Student: The target is a DUF6898 domain-containing protein from Alphaproteobacteria, with this sequence: MSMQSKNITLNEVLIEFRTIGKVTRVSAIDPITNTEVVTVGDTSRGRKELARVAEQKLRYVLSRNIDKISG

The starting design is a 75-residue minibinder: NPGYTIIFEILDNELSFMDPDGEPVFAEVEDGVVEIESENEEIVREIRKAKSPEEAAEIIERYLRERGYDARLVQ

This is the structural model for those sequences.
């Protein structure tokens, strides 16, 4: 059951980074649904890891919407 | 001592952070009802004790500090 929510495919995601001191805020936007999520993390973790987490949050939010529709 | 800080973000009723292994934790906490996405069973168990996202952040902050991590809530 939870495995279905983890399999959401993202075709194109818009990523924006905003760094203030030791904190980086990452915006991830699915342009198809116009869904936007934001994550924060320690800048030292690196942009690739921070972007991966932001994309995972986008998948989580999108999967939550699917579960709400089918329930 | 990893040299980075575990940073918590609260937006409305949601709590987000990267755990010590670098994996995401996403939780929604409202009036004691918890929805959570995390592969860390201990973190899941701890967050489910919370009745609000602020309480969840306090619980996880203490949990992480007991394990030697620095932790900070933003905004």
């Amino acid at each position: 059951m939870s495995m279905q929510s983890k399999n959401i495919t993202l075709n194109e995601v818009l990523i924006e980074f905003r760094t203030i001191g030791k904190v980086t805020r990452v915006s991830a936007i699915d342009p198809i649904t116009n869904t936007e999520v934001v994550t924060v993390g320690d800048t030292s973790r690196g942009r690739k890891e921070l972007a991966r987490v932001a994309e995972q949050k986008l998948r989580y939010v999108l999967s939550r919407n699917i579960d709400k529709i089918s329930g | 001592n990893p040299g980075y800080t575990i940073i918590f973000e609260i937006l409305d009723n949601e709590l987000s952070f990267m755990d010590p292994d670098g994996e995401p934790v996403f939780a929604e906490v409202e009036d004691g009802v918890v929805e959570i996405e995390s592969e860390n069973e201990e973190i899941v168990r701890e967050i489910r004790k919370a009745k609000s996202p602020e309480e969840a952040a306090e619980i996880i902050e203490r949990y992480l500090r007991e394990r030697g991590y620095d932790a900070r809530l933003v905004q």

Where does it sit?

Tutor: Its strands and a loop lie against target strands bearing V23, V40 and D42, and a helical surface bearing R45, R52, V53, Q56, K57, Y60 and R64. The site mixes positive charges with nonpolar patches. All structures and binding effects here are computed predictions, with no experimental measurements behind them.

Student: What does the binder substitution G to W at position 22 do?

Tutor: It is predicted to be damaging. G22, in strand 3, makes a backbone hydrogen bond to the target's R52, whereas the tryptophan design has no reliable placement. The position may need glycine's small size or backbone freedom. The starting design remains the incumbent, the best so far and the basis for the next substitution.

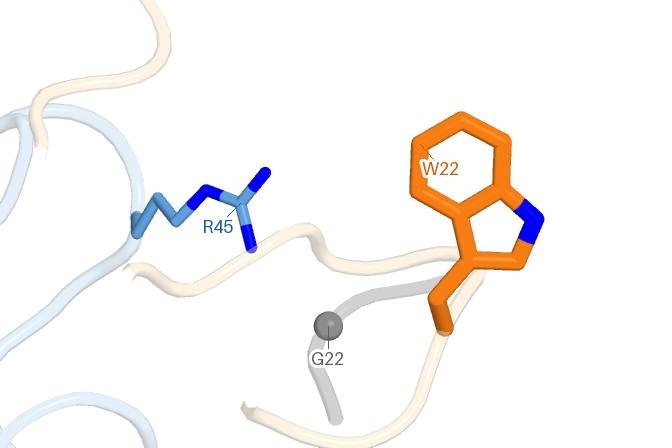
G to W at position 22, overlaid on the earlier pose near target R45, with the old side chain gray, the new one orange and target residues blue. In every panel, a dashed line is a polar contact in that particular model; the text counts only contacts that most of the models share.

Student: And E to Q at position 9?

Tutor: This is predicted to be advantageous. In strand 1, E9 rests against the target's V40; Q9 hydrogen-bonds to K57 and the backbone of V38. An amide can donate as well as accept hydrogen bonds, which may suit that target strand better than a carboxylate. This design becomes the incumbent.

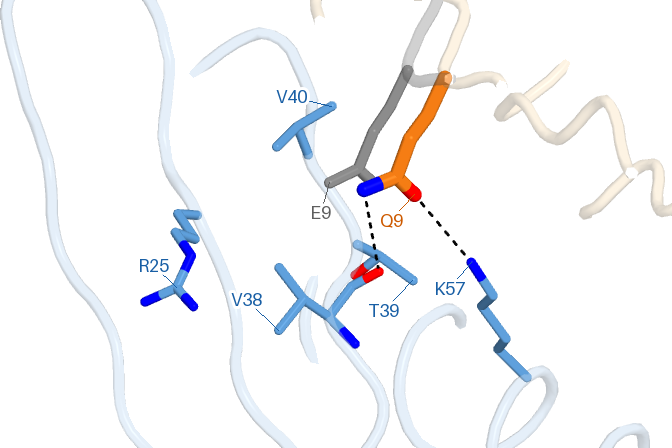
E to Q at position 9, with target V38, V40 and K57.

Student: What about M to I at position 18?

Tutor: It is predicted to be tolerated, with no clear gain. Isoleucine keeps this strand 2 position against the target's R45 and V53, but loses methionine's E49 contact and backbone bond to R45. The binder's Q75 gains a backbone bond to R25, while its Q9 and D19 lose hydrogen bonds. The incumbent stays.

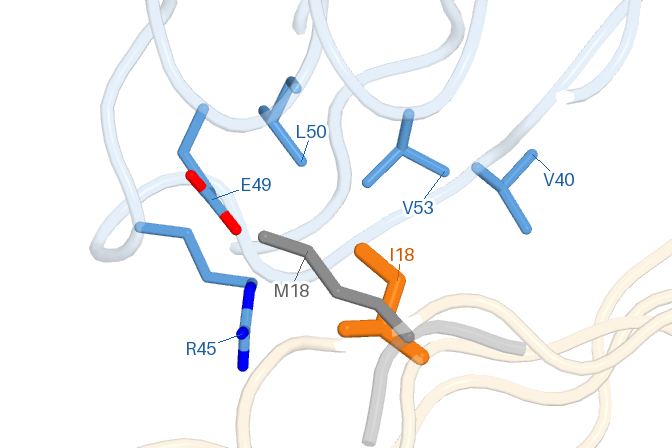
M to I at position 18, with target R45, E49 and V53.

Student: How does E to M at position 28 fare?

Tutor: About level with the incumbent: it is predicted to be tolerated, but is not kept. E28, in strand 3, forms a salt bridge with the target's R64, while methionine only grazes Y60 and R64. The binder's Q9 also loses its bond to V38. The salt bridge seems dispensable in this design.

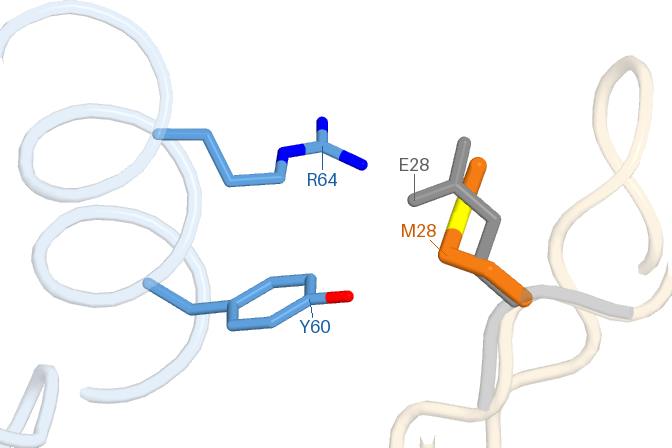
E to M at position 28, beside target Y60 and R64.

Student: And M to L at position 18?

Tutor: That is predicted to be severely damaging. Methionine lies against the target's R45, E49 and V53, but with leucine no dependable complex emerges. Both are nonpolar, so shape is the likelier problem.

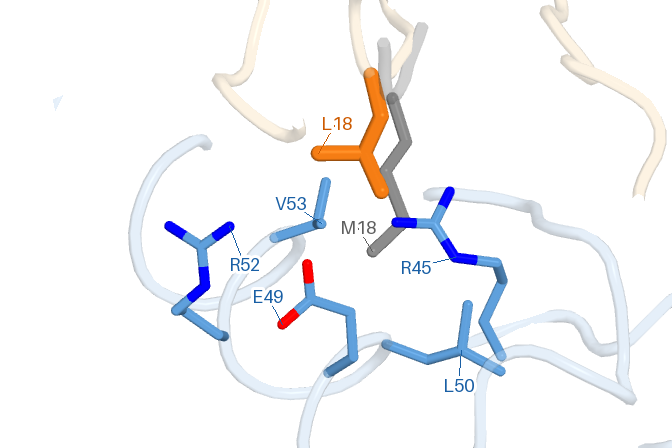
M to L at position 18, near target R45, E49 and V53.

Student: What follows from E to M at position 14?

Tutor: The substitution is predicted to be advantageous, and joins Q9 in the incumbent. This strand 2 position trades salt bridges with the target's K57 and R64 for packing against Y60. The binder's E28 gains a hydrogen bond to Y60, while its M18 leaves E49. Covering the aromatic ring may be worth more than charge pairs that compete with water.

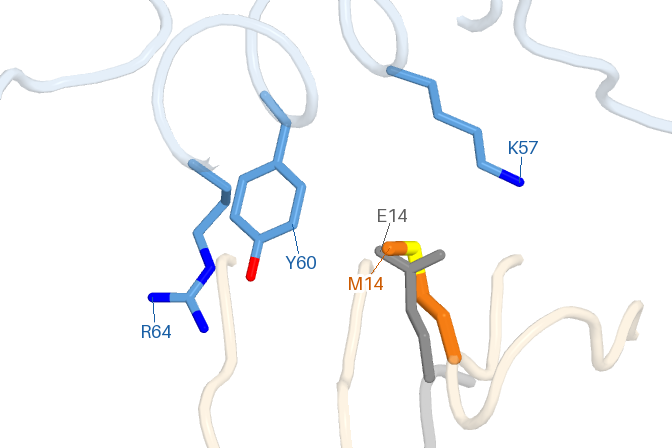
E to M at position 14, with target K57, Y60 and R64.

Student: On this incumbent, what does M to I at position 18 do?

Tutor: Now it is predicted to be advantageous, and it is carried forward. Isoleucine retains packing with the target's R45 and V53, without the backbone bond to R45, and the binder's Y4 gains contact with S44. Methionine already lacks its E49 contact here, so replacing it may cost less than before.

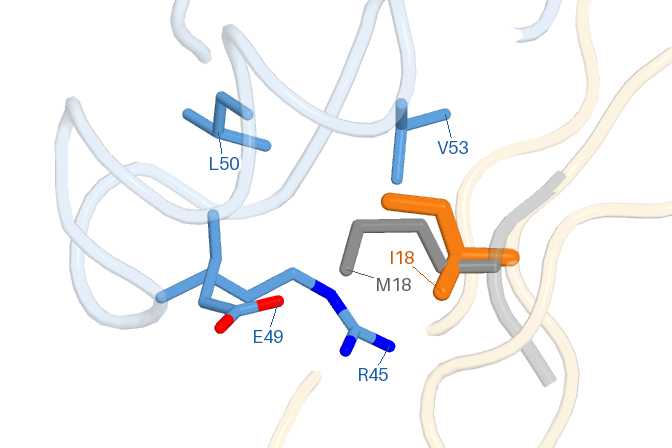
M to I at position 18, among target R45, L50 and V53.

Student: And E to M at position 28 in this background?

Tutor: Here it is predicted to be strongly damaging. E28 now touches and hydrogen-bonds to the target's Y60 besides pairing with R64, and the methionine design cannot be placed with confidence. The substitutions at 14 and 18 seem to make E28 more important, so tolerance in one design need not transfer to another.

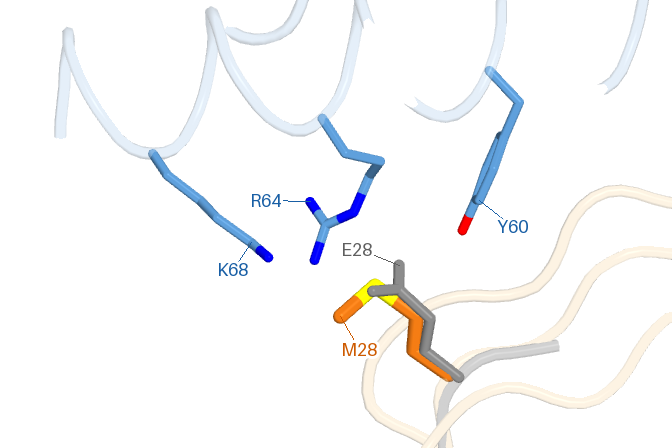
E to M at position 28, overlaid on the earlier pose beside target Y60, R64 and K68.

Student: What about F to Y at position 26?

Tutor: Tyrosine is predicted to be highly damaging. F26, in strand 3, nestles against the target's Q56, K57 and Y60, and adding a hydroxyl leaves the binding arrangement uncertain. Perhaps that group finds neither room nor a hydrogen-bond partner.

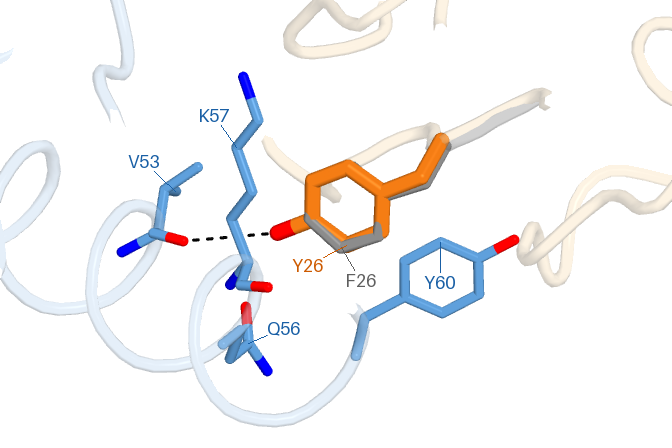
F to Y at position 26, with target Q56, K57 and Y60.

Student: And I to L at position 18?

Tutor: This is predicted to be severely damaging. Leucine still touches the target's R45 and V53, and the binder's Y4 loses contact with S44, which hardly explains so large a drop. Moving the branch farther from the backbone may spoil the fit or weaken the strand.

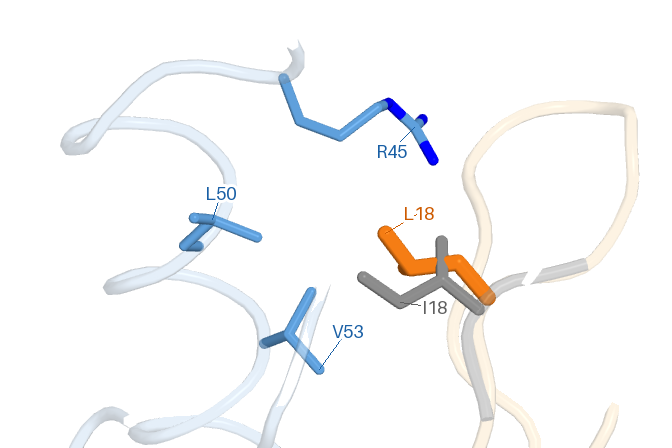
I to L at position 18, with target R45, L50 and V53.

Student: How about F to I at position 26?

Tutor: It is predicted to be very damaging. Isoleucine reaches the target's K57 and Y60 but not Q56. Elsewhere, contacts with S44 and R25 disappear, while backbone bonds to R45 and packing with V53 appear. A smaller, branched group probably cannot replace the broad, flat ring.

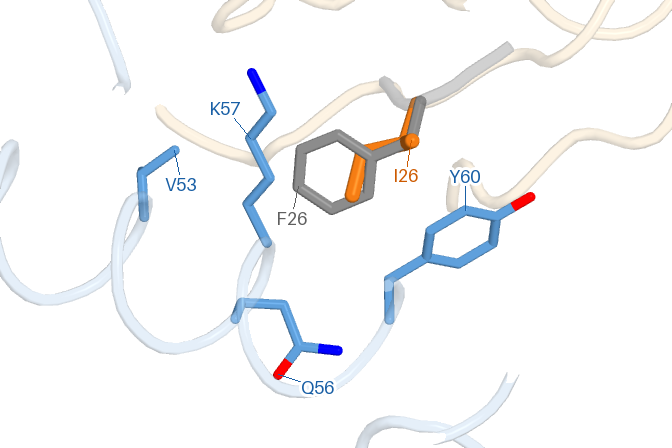
F to I at position 26, beside target Q56, K57 and Y60.

Student: And F to D at position 26?

Tutor: Aspartate too is predicted to be severely damaging. The ring's packing against the target's Q56, K57 and Y60 gives way to an unresolved placement. Although K57 is positive, this spot appears to need nonpolar surface more than an opposite charge.

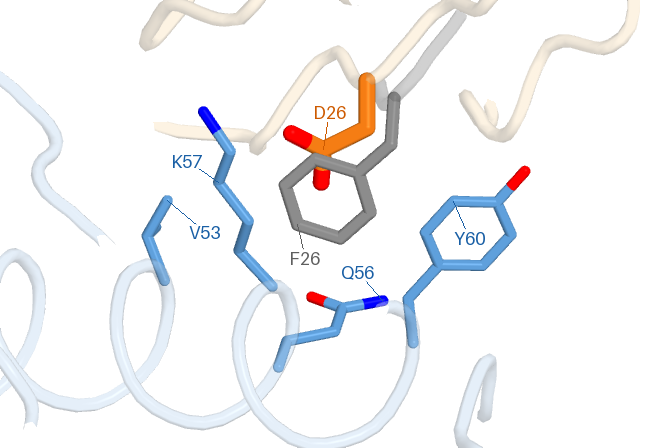
F to D at position 26, near target Q56, K57 and Y60.

Student: What does S to R at position 16 do?

Tutor: It is predicted to be strongly damaging. S16, in strand 2, hydrogen-bonds to the target's K57, and the arginine design finds no convincing fit. A long, positive side chain could both crowd the interface and repel that lysine.

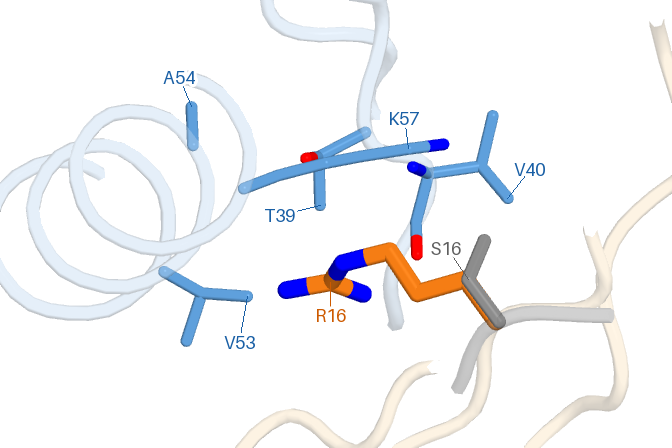
S to R at position 16, overlaid on the earlier pose near target T39, V53 and K57.

Student: And P to R at position 24?

Tutor: That substitution is predicted to be highly damaging. P24, in strand 3, sits against the target's Q56; with arginine, the binder's position becomes unreliable. Bulk, or added positive charge near a positive helix, may be responsible.

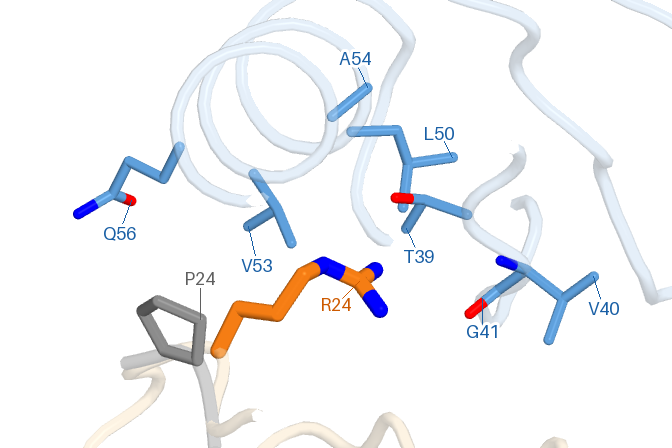
P to R at position 24, overlaid on the earlier pose with target V40, V53 and Q56.

Student: What about T to H at position 5?

Tutor: Histidine is predicted to be damaging. This loop position keeps its backbone bond to the target's D42 and adds packing there, while the binder's Q75 loses its backbone bond to R25. These contacts do not clearly explain the decline.

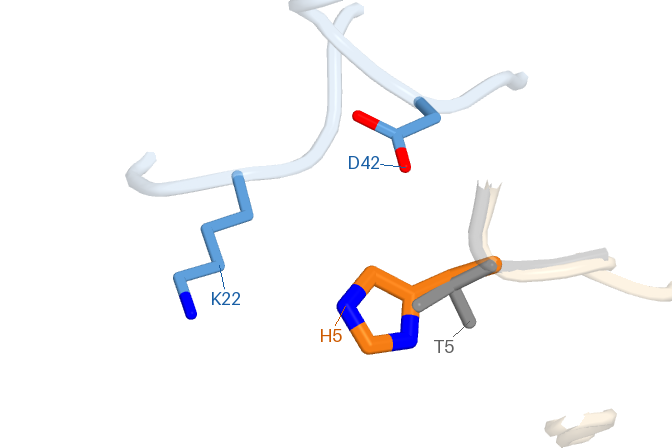
T to H at position 5, with target K22 and D42.

Student: How does P to E at position 24 fare?

Tutor: It is predicted to be severely damaging. Where proline rests against the target's Q56, glutamate yields no trustworthy arrangement. Since both charges fare badly, side-chain length or the burial of charge is a likelier cause than its sign.

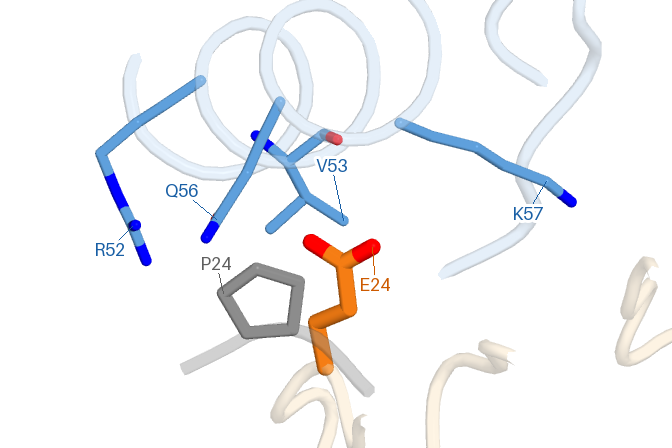
P to E at position 24, near target R52, V53 and Q56.

Student: And V to I at position 74?

Tutor: This is predicted to be tolerated, making essentially no difference, so the incumbent keeps valine. V74, in a loop, touches the target's V40, while isoleucine has no lasting contact and neighbouring Q75 loses its bond to R25. These interactions look peripheral.

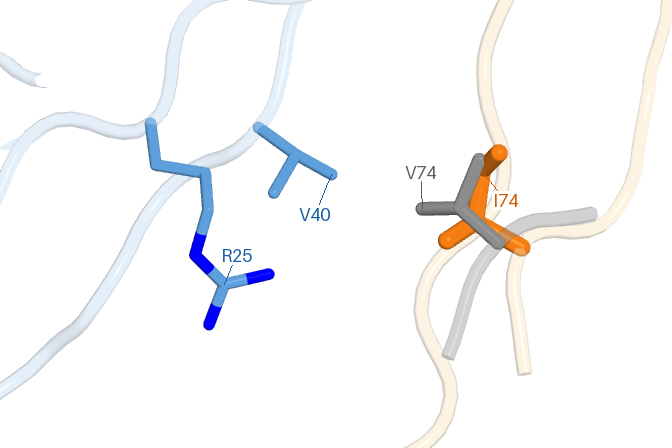
V to I at position 74, with target R25 and V40.

Student: What about P to G at position 24?

Tutor: Glycine is predicted to be advantageous, and enters the incumbent. Packing against the target's Q56 becomes a backbone hydrogen bond to it. The binder's I18 and D19 gain backbone bonds to R45 and its F26 reaches V53, although Y4 leaves S44 and Q9 leaves V40. Glycine has the backbone NH that proline lacks, and its small size may let the strand settle closer.

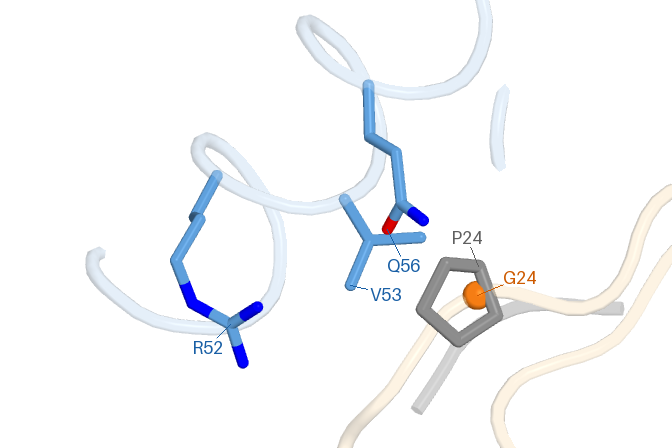
P to G at position 24, with target R52, V53 and Q56.

Student: And I to V at position 18?

Tutor: Valine is predicted to be tolerated, with no real change, so isoleucine stays. Both make the backbone bond to the target's R45 and lie against R45 and V53. Their shared branching at the beta carbon seems to matter more than isoleucine's extra carbon.

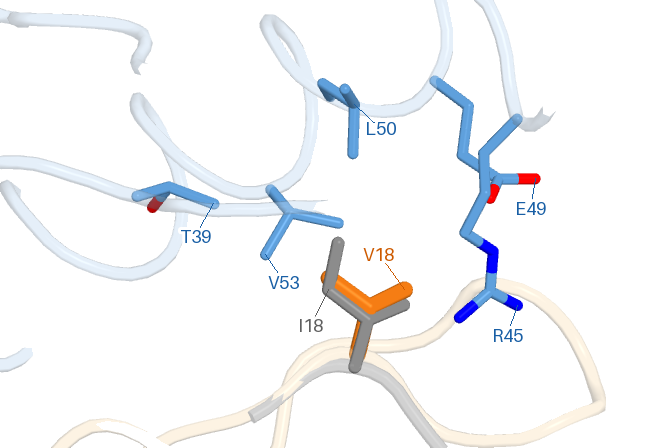
I to V at position 18, with target R45, L50 and V53.

Student: Which design is best overall?

Tutor: The one combining E to Q at position 9, E to M at position 14, M to I at position 18 and P to G at position 24. It is predicted to be far better than the start, with a confidently modelled interface: NPGYTIIFQILDNMLSFIDPDGEGVFAEVEDGVVEIESENEEIVREIRKAKSPEEAAEIIERYLRERGYDARLVQ

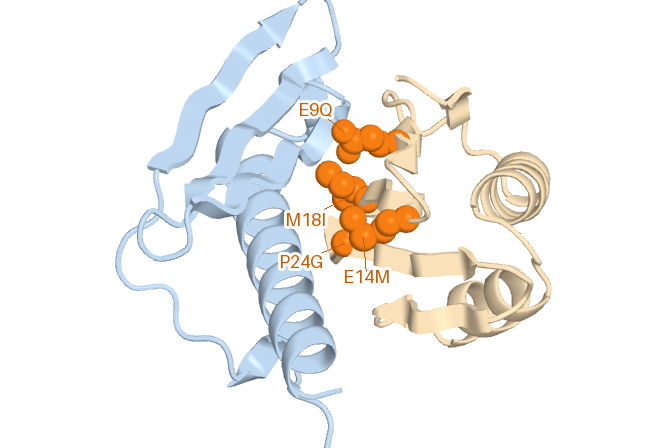
The final complex, with the target pale blue, the binder pale orange and side chains that differ from the start as orange spheres.

Student: What does this target want from a binder?

Tutor: The predictions favor closely fitted nonpolar groups along the target's helical face: phenylalanine at binder position 26 against V53, Q56, K57 and Y60, methionine at 14 against Y60, and isoleucine or valine at 18 against R45 and V53. They favor glycine at 22 and 24, where the backbone bonds to R52 and Q56.

Around these, they favor neutral hydrogen-bonding partners for K57, glutamine at 9 and serine at 16, and glutamate at 28 for Y60 and R64. Threonine is preferred to histidine at 5. The binder's Y4, I7 and E23 also contact the target, though no substitution tests them.

They argue against leucine at 18, tyrosine, isoleucine or aspartate at 26, large side chains at 16, 22 and 24, and methionine at 28 once M14 and I18 are present. Although the site is rich in positive residues, negative charge is favored only in particular places, and shape appears to count for more.